The binder covers a largely hydrophobic surface of the large ribosomal subunit protein uL10 from the Patescibacteria group. Helices rich in leucine and isoleucine form most of the site, with strand and loop residues alongside and charged side chains among them. The binder is a nanobody of 114 residues, numbered sequentially along the chain, as is the target. Nothing here has been measured: the structures and all effects on binding are a model's predictions.

Target sequence: MALTRKQKQERLAIIKDRLKRNKTTVFTSFTGLSVKQQEELRNSLREINAEYSVVKKTLLNLALKDKNIDVAENVFPGQVSMIFDYTSQTEGAKRVKDFSKKNEALQILGGLFNNEFISKDKVIELALLPSLDQLRAQLVQIMNVPIRGFVRVLSGAQIKFLNVLNQIKDNKA

Starting nanobody: QVQLVESGGGLVQAGGSLRLSCAASGSIPISAIMGWYRQAPGKQRELVAAITFVGDAVYADSVKGRFTLSRDNAKNTVYLQMNSLKPEDTAVYYCNVRSGGSYWGQGTQVTVSS

Here is the predicted structure of the unmutated complex.
């Protein structure tokens, strides 16, 4: 059934509010996913205070345009399932990734993080992070460890320039 | 196989501002930490600031409150906004990406005159 203009505006407002409140959004294709499988996913997400919602592409594109978020054409099918994670940057993505491994019909299309679209690969990497505390520990480690003996990897042009500088340095020594 | 392209360095008077940017090409894992180091003549290279994919950042005490590091994950780019510059901020500034190993830019000169 087609939505009235008022109903479309109301649904758009709900999506925008959820996008404003969430920390991470995951976009998925659910074609071929049974009702029972969708309920299993919804219940798993409810455990972490995340929401699962199916949205038509046209309404989703309007919400993203209003937030000035650019998404490549043809990323979204006609209907998209959205996962809104309000409490964690990573746990919703982890639940979705684990579910997609067991249920091949669910496919990750990408996500939103810090009001930026991120690719499927980046969503999967986000889901694989062991914890934010480990990222923060790596930062602290950087502050406490002087740079010694690191190997540099450079482009071809940068490698040629460094070779010239190293030759000059060696001649002076 | 990460290439780092730095820009924004130059000569500026004390009290002025500069904005350094560093665009990383290639695939950068989310676990990578991006940031800036600097090296003044005759001194060791020191950390200036570093930032995670999720936006957690650390700053050297000497620049805290004056420098702001931000990260654009869609463009794989970090920006170092340097305000209230002092002559002791004069150094070559190196972009750094850490992910198992370290990748370094060529360096960009920042000179702060009195």
């Amino acid at each position: 059934m087609a939505l009235t203009r008022k109903q479309k505006q109301e649904r758009l407002a709900i999506i925008k509010d959820r996008l404003k409140r969430n920390k991470t959004t995951v976009f998925t294709s659910f074609t071929g996913l049974s009702v029972k499988q969708q309920e299993e996913l919804r219940n798993s997400l409810r455990e972490i205070n995340a929401e699962y919602s199916v949205v038509k592409k046209t309404l989703l594109n309007l919400a993203l345009k209003d937030k000035n978020i650019d998404v490549a054409e043809n990323v979204f099918p006609g209907q998209v399932s959205m996962i809104f994670d309000y409490t964690s940057q990573t746990e919703g993505a982890k639940r979705v990734k684990d579910f997609s491994k067991k249920n091949e019909a669910l496919q990750i299309l990408g996500g939103l993080f810090n009001n930026e679209f991120i690719s499927k690969d980046k969503v999967i990497e986000l889901a694989l992070l062991p914890s934010l505390d480990q990222l923060r520990a790596q930062l602290v480690q950087i502050m406490n460890v002087p740079i010694r003996g690191f190997v540099r990897v450079l482009s071809g042009a940068q490698i040629k320039f460094l070779n010239v500088l190293n030759q000059i340095k060696d001649n002076k020594a | 196989q990460v290439q780092l392209v730095e820009s924004g360095g130059g000569l500026v008077q004390a009290g002025g501002s500069l904005r350094l940017s560093c665009a990383a090409s290639g695939s950068i894992p989310i676990s990578a930490i991006m940031g800036w180091y600097r090296q003044a003549p005759g001194k060791q290279r020191e950390l200036v600031a570093a930032i995670t994919f999720v936006g957690d950042a650390v700053y050297a005490d000497s620049v805290k409150g004056r420098f702001t590091l931000s990260r654009d994950n869609a463009k794989n780019t970090v920006y170092l906004q340097m305000n209230s510059l002092k002559p002791e901020d004069t150094a070559v500034y190196y972009c750094n990406v850490r992910s198992g190993g370290s990748y370094w830019g060529q360096g960009t000169q920042v000179t702060v005159s009195s």

At the outset, the nanobody's CDR1 lies along the target helix bearing K122, E125 and L126. CDR2 reaches from the target's F113 to its L132, L135, R136, L139 and M143, while framework residues and CDR3 meet the target around I142 and I147. Each step edits the reference, the best design so far, and is compared with it.

## Step 1: F53R/V54N/A57T

All three edits fall in CDR2. F53 rests against the target's F113 and L126, V54 against F113 and L132, and A57 only grazes L139. The variant ranks far worse, and the model cannot place it reliably. Putting charged and polar groups against nonpolar side chains is a likely cause, though the edits cannot be judged separately.

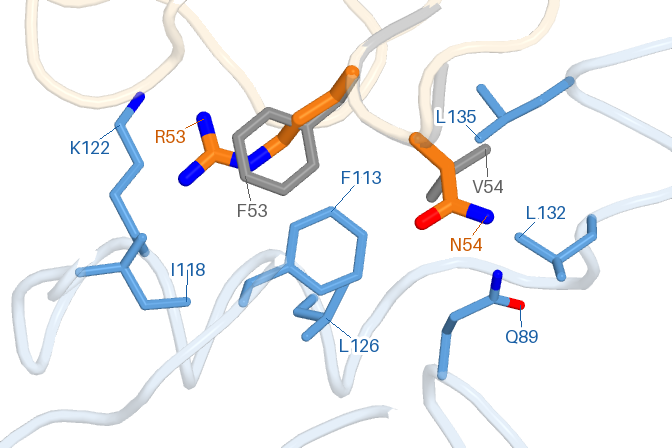
F53R and V54N overlaid on the reference pose near target F113, L126 and L132, with old side chains gray, new ones orange and target residues blue. Throughout, dashed lines are the polar contacts of just the one model drawn; the text counts only contacts that most of the models share.

## Step 2: F53L/V54K/R98Y

The binder's F53 and V54, which share the target's F113, change together with R98, a CDR3 residue lying against the target's I142. The combination is predicted to be severely damaging, and its position on the target is uncertain. Leucine keeps position 53 nonpolar but gives up the ring, while lysine brings charge to a hydrophobic contact. Either could matter, as could the tyrosine.

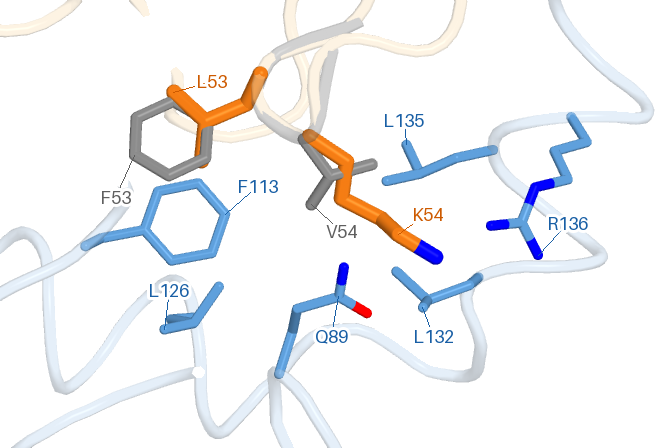
F53L and V54K overlaid on the reference pose, with target F113, L126 and L132.

## Step 3: I30R/D56E/A57P

In CDR1, I30 nestles among the target's K122, E125, L126 and L129, with a backbone hydrogen bond to E125. In CDR2, D56 forms a salt bridge with the target's R136, and A57 skims L139. By the model, the variant is much less likely to bind, and no dependable pose emerges. Arginine may suit the leucines poorly, and proline may distort CDR2, but neither is tested alone.

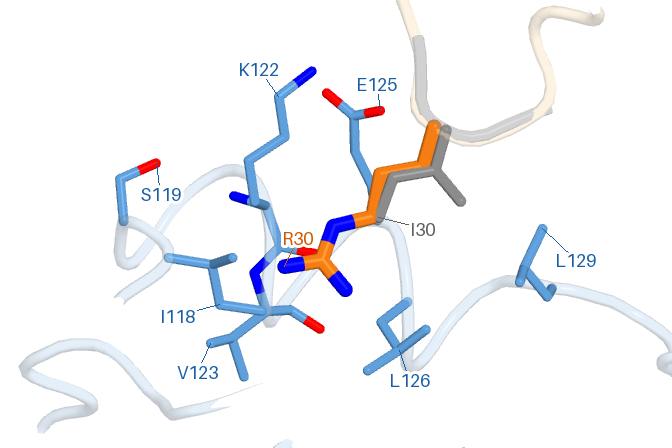
I30R overlaid on the reference pose, among target K122, E125, L126 and L129.

## Step 4: F53Y

This edit adds a hydroxyl to the binder ring that touches the target's F113 and L126. It is predicted to be tolerated, with the rank about level. The nanobody adopts a different pose, in which Y53 keeps F113 but leaves L126. Retaining an aromatic partner for F113 may be enough here. The reference keeps phenylalanine.

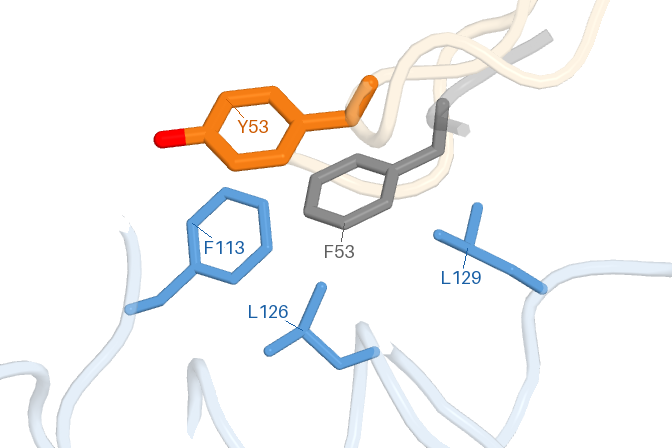
F53Y with target F113, L126 and L129.

## Step 5: I30D/A50L/S102I

I30 sits in its niche beside the target's E125 and L126, A50 in CDR2 brushes the target's L139, and S102 in CDR3 has no lasting partner. Replacing all three ranks far worse and leaves the binding mode unresolved. Aspartate would bring a negative charge close to E125, a plausible penalty, although the two bulkier substitutions may also contribute.

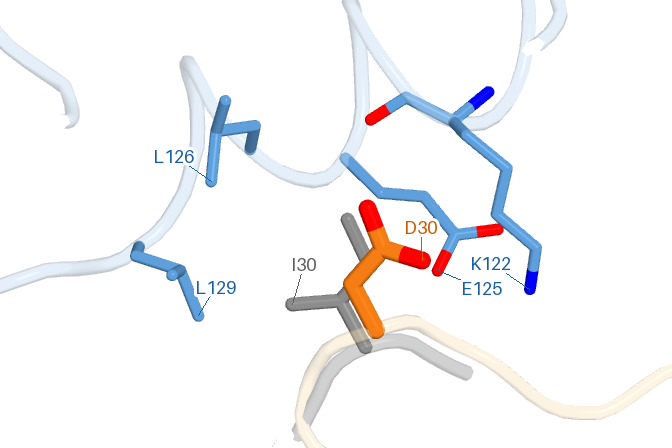
I30D overlaid on the reference pose, with target K122, E125, L126 and L129.

## Step 6: S102T

The binder's S102, which makes no consistent contact, gains a methyl group. The model finds the variant about as likely to bind as the reference. T102 just reaches the target's R152, apparently too lightly to matter, and the edit is not kept.

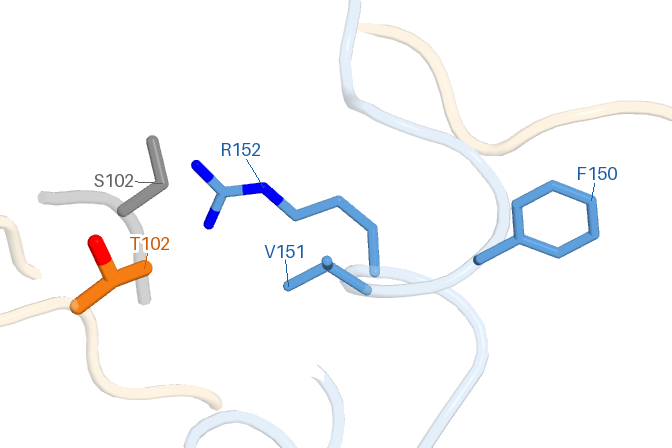
S102T beside target F150, V151 and R152.

## Step 7: P29F/S31A/T52E

Two CDR1 residues with faint contacts change: P29, near the target's K122 and E125, and S31, near L129, L135 and Q138. So does T52 in CDR2, which leans on the target's L135 and L139. The variant ranks worse, without a trustworthy pose. A carboxylate between leucines would be costly to strip of water, though losing proline could also alter CDR1.

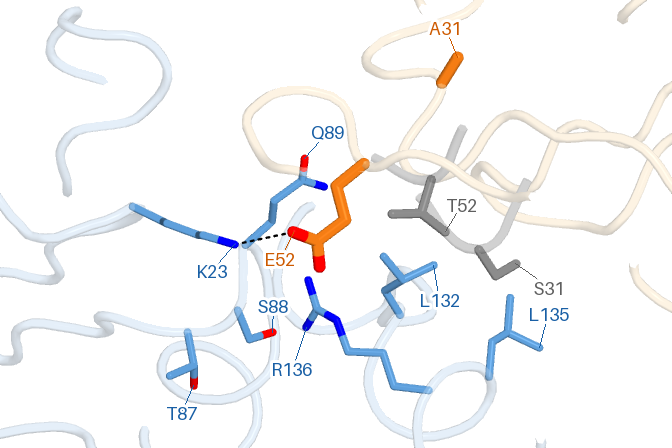
T52E and S31A, with target Q89, L132, L135 and R136.

## Step 8: S102D

A negative charge replaces the binder's S102, which stands clear of the target. The predicted effect is neutral. D102 likewise finds no regular partner and probably stays in solvent, where charge costs little. Serine remains in the reference.

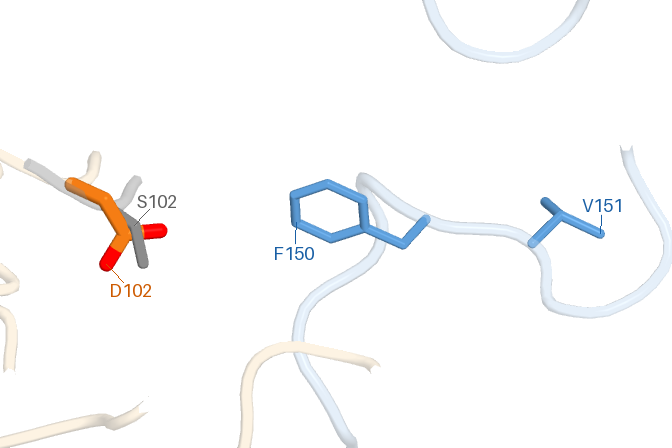
S102D with target F150 and V151.

## Step 9: R98K

The binder's R98, lying against the target's I142, is exchanged for another long, basic residue. The rank is essentially unchanged. K98 still touches I142, although the framework's R45 loses its contact with the target's I147. The hydrocarbon stem common to arginine and lysine may be what serves here. The edit is not carried forward.

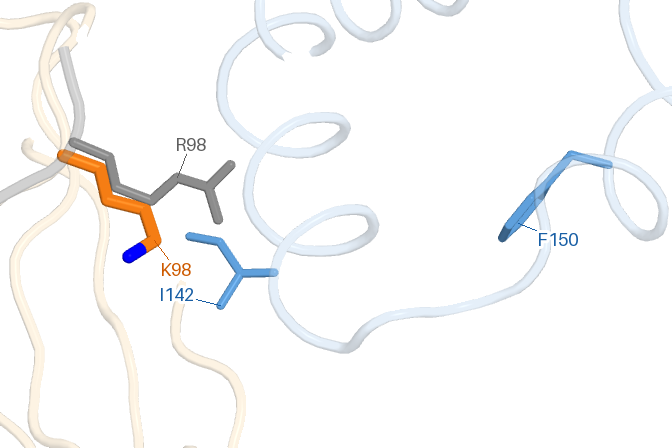
R98K near target I142 and F150.

## Step 10: F53E

Glutamate takes the place of the binder ring that meets the target's F113 and L126. This single edit is predicted to be highly damaging, and the model no longer settles on a pose. Since tyrosine is tolerated here, the likely explanation is the loss of a broad aromatic surface, compounded by a charge facing nonpolar partners.

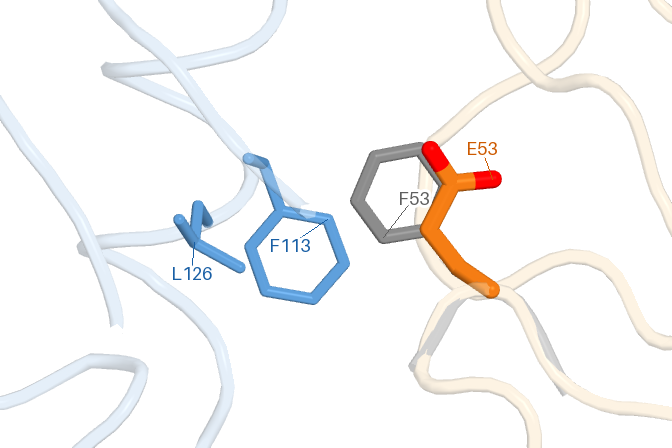
F53E overlaid on the reference pose, beside target F113 and L126.

## Step 11: P29I/D56H/Y59E

P29 lightly touches the target's K122 and E125, D56 pairs with its R136, and Y59 in CDR2 grazes its M143. With all three replaced, the nanobody ranks far worse and cannot be positioned with confidence. Histidine cannot reproduce the salt bridge, but the other edits alter backbone freedom and charge, so the cause stays open.

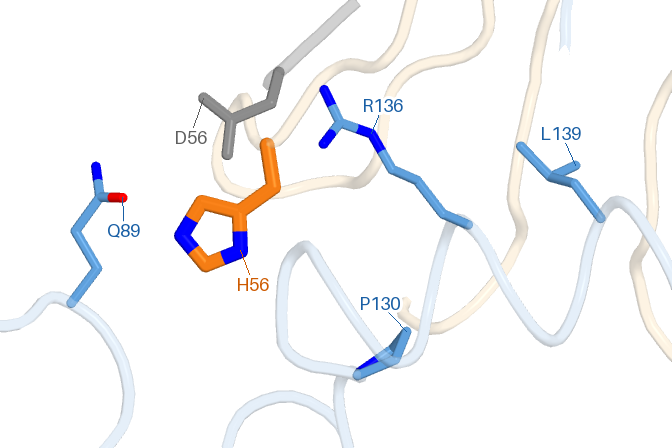
D56H with target P130, R136 and L139.

## Step 12: I30G

This edit removes the binder side chain that fits among the target's K122, E125, L126 and L129. The variant is less likely to bind, by the model, and its pose is doubtful. Glycine could still make the backbone hydrogen bond, so the result suggests that the side chain matters, through nonpolar contact or by steadying CDR1.

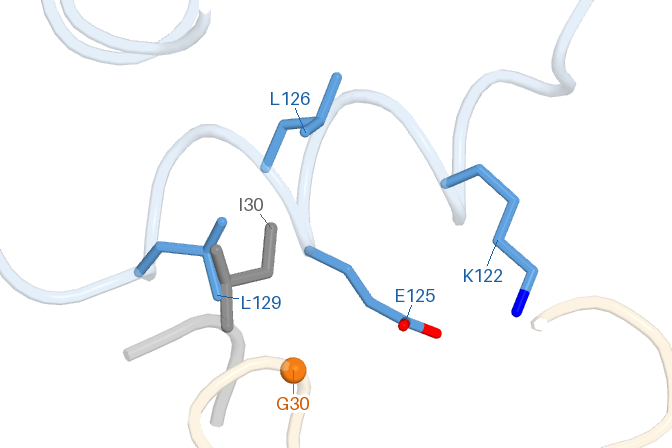
I30G among target K122, E125, L126 and L129.

## Step 13: I30D

The binder's I30, next to the target's E125 and L126, becomes aspartate, this time alone. The edit is predicted to be damaging, and the placement is again unreliable. Like glycine, aspartate offers the leucines little hydrophobic surface, and it may also repel E125. The decline is smaller than in step 5, hinting that A50L or S102I added to that loss.

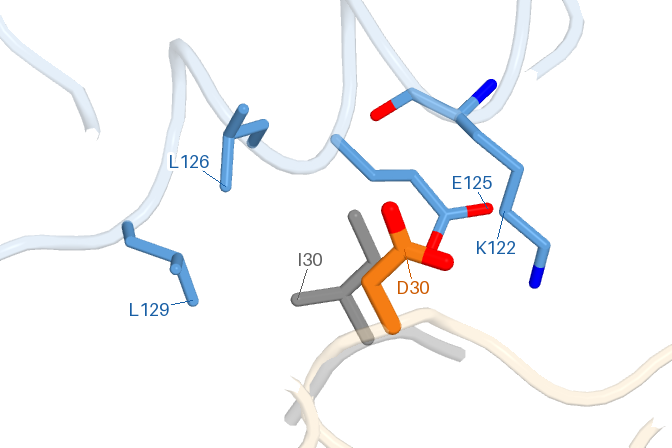
I30D overlaid on the reference pose, near target K122, E125, L126 and L129.

## Step 14: D56L

The binder's D56, salt-bridged to the target's R136, becomes a nonpolar residue of similar size. The variant ranks better and becomes the reference. The pose shifts: L56 lies against the target's L135, and the binder's V54 gains a backbone hydrogen bond to Q89. The binder's I33 and T52 lose contact with Q138 and L135 respectively, and its D72 moves away from the like-charged E116.

An exposed salt bridge often yields little, because both partners interact well with water. Covering a leucine may be worth more, though the wider rearrangement could share in the gain.

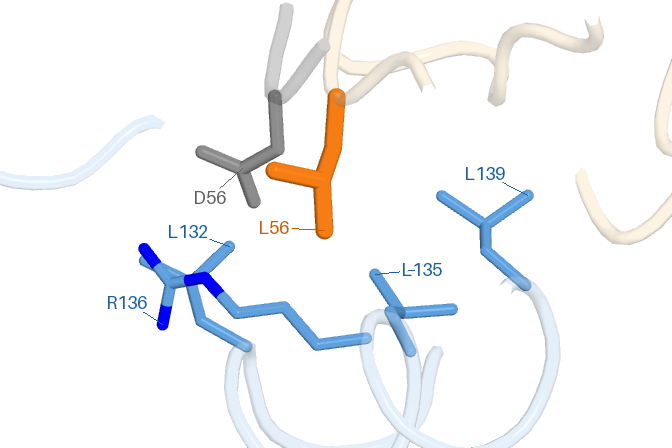
D56L among target L132, L135, R136 and L139.

## Step 15: F53M/V54D/L56D

In the new reference, F53 contacts the target's F113 and L126, V54 meets Q89 and F113, and L56 covers L135. Editing them together makes the nanobody far less likely to bind, by the model, with no credible pose. Losing the ring and adding two carboxylates probably leaves CDR2 a poor match for this hydrophobic patch.

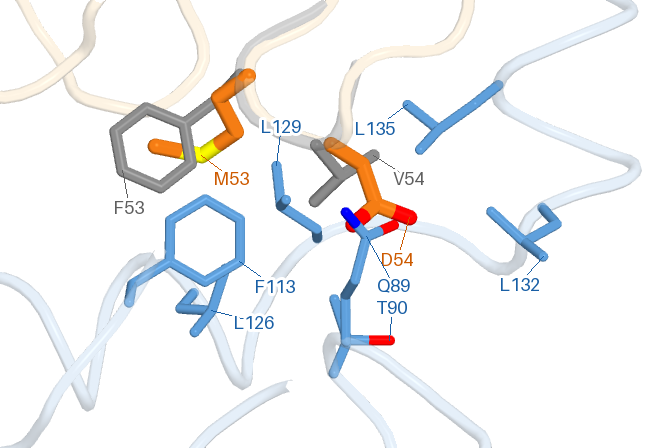
F53M and V54D overlaid on the reference pose, with target Q89, F113, L126 and L132.

## Step 16: P29S/S31G/L56D

P29 and S31 make only glancing contact with the target's E125 and L129 respectively, while L56 rests on its L135. The three edits together rank worse. In a shifted pose, D56 restores the salt bridge to R136, and S29 and G31 remain marginal contacts. The binder's I33 regains Q138 and its F53 adds L129 and L135, but V54 loses the hydrogen bond to Q89. This agrees with a preference for leucine at 56, although a more flexible CDR1 could also contribute.

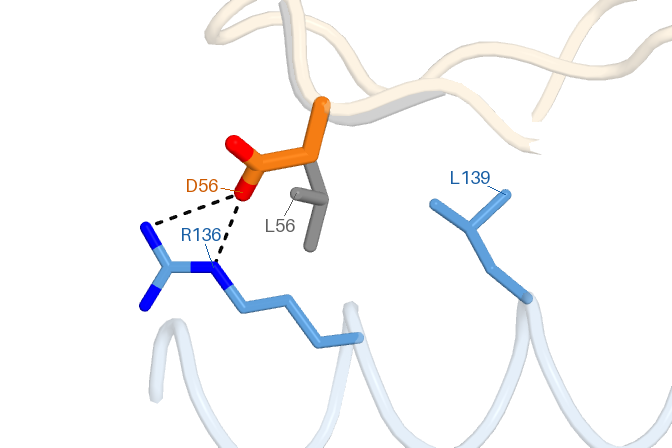
L56D near target R136 and L139, with the previous binder overlaid on the new pose.

## Step 17: I30M/F53Y/Y59M

I30 occupies the niche formed by the target's K122, E125, L126 and L129, F53 touches its F113 and L126, and Y59 skims its M143. The combination is predicted to be advantageous and becomes the reference. Each new residue keeps its predecessor's partners, including the backbone hydrogen bond from position 30 to E125. The pose shifts, and the binder's L56 now reaches the target's L132 as well.

The edits may let the nonpolar surfaces fit more closely, but the contacts do not reveal which is responsible. F53Y alone was neutral in the starting design.

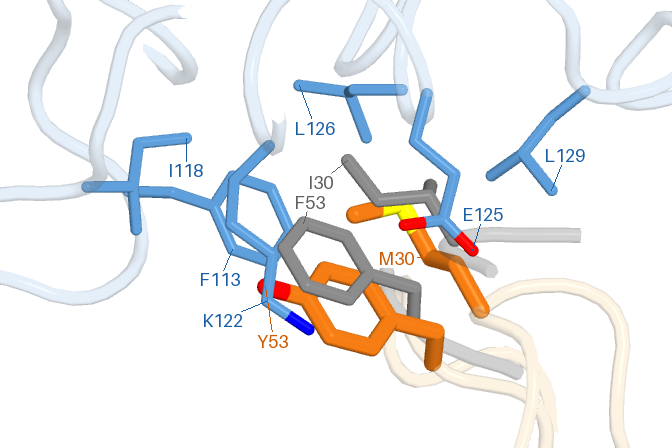
I30M and F53Y with target F113, K122, E125, L126 and L129.

## The resulting design

The best design overall carries I30M/F53Y/D56L/Y59M. It ranks far better than the starting nanobody, and its interface is predicted with confidence.

Final sequence: QVQLVESGGGLVQAGGSLRLSCAASGSIPMSAIMGWYRQAPGKQRELVAAITYVGLAVMADSVKGRFTLSRDNAKNTVYLQMNSLKPEDTAVYYCNVRSGGSYWGQGTQVTVSS

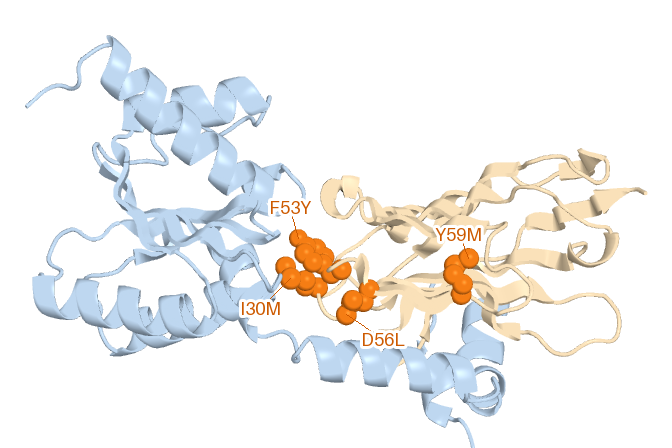
The whole final complex, with the target pale blue, the binder pale orange and the side chains that differ from the start as orange spheres.

## What the target wants

The predictions favor hydrophobic coverage from both CDR1 and CDR2. Binder position 30 suits a sizeable nonpolar side chain, isoleucine or methionine, beside the target's L126 and L129. Position 53 suits phenylalanine or tyrosine against F113. At position 56, leucine is preferred to a salt-bridging aspartate, and in the final design it spans the target's L132, L135 and R136.

The binder's V54 adjoins the target's Q89 and F113, while I33, L47, T52 and V58 cover the stretch from L139 to M143, and Y37 and R45 meet I147. These contacts look worth preserving, though none was edited alone. Position 98 accepts arginine or lysine against I142, and position 102 is indifferent to the small polar residues tried.

The predictions argue most clearly against glycine or aspartate at 30 and glutamate at 53. Charged or strongly polar replacements at 52 and 54 also appear unfavorable, but that evidence comes only from combined edits.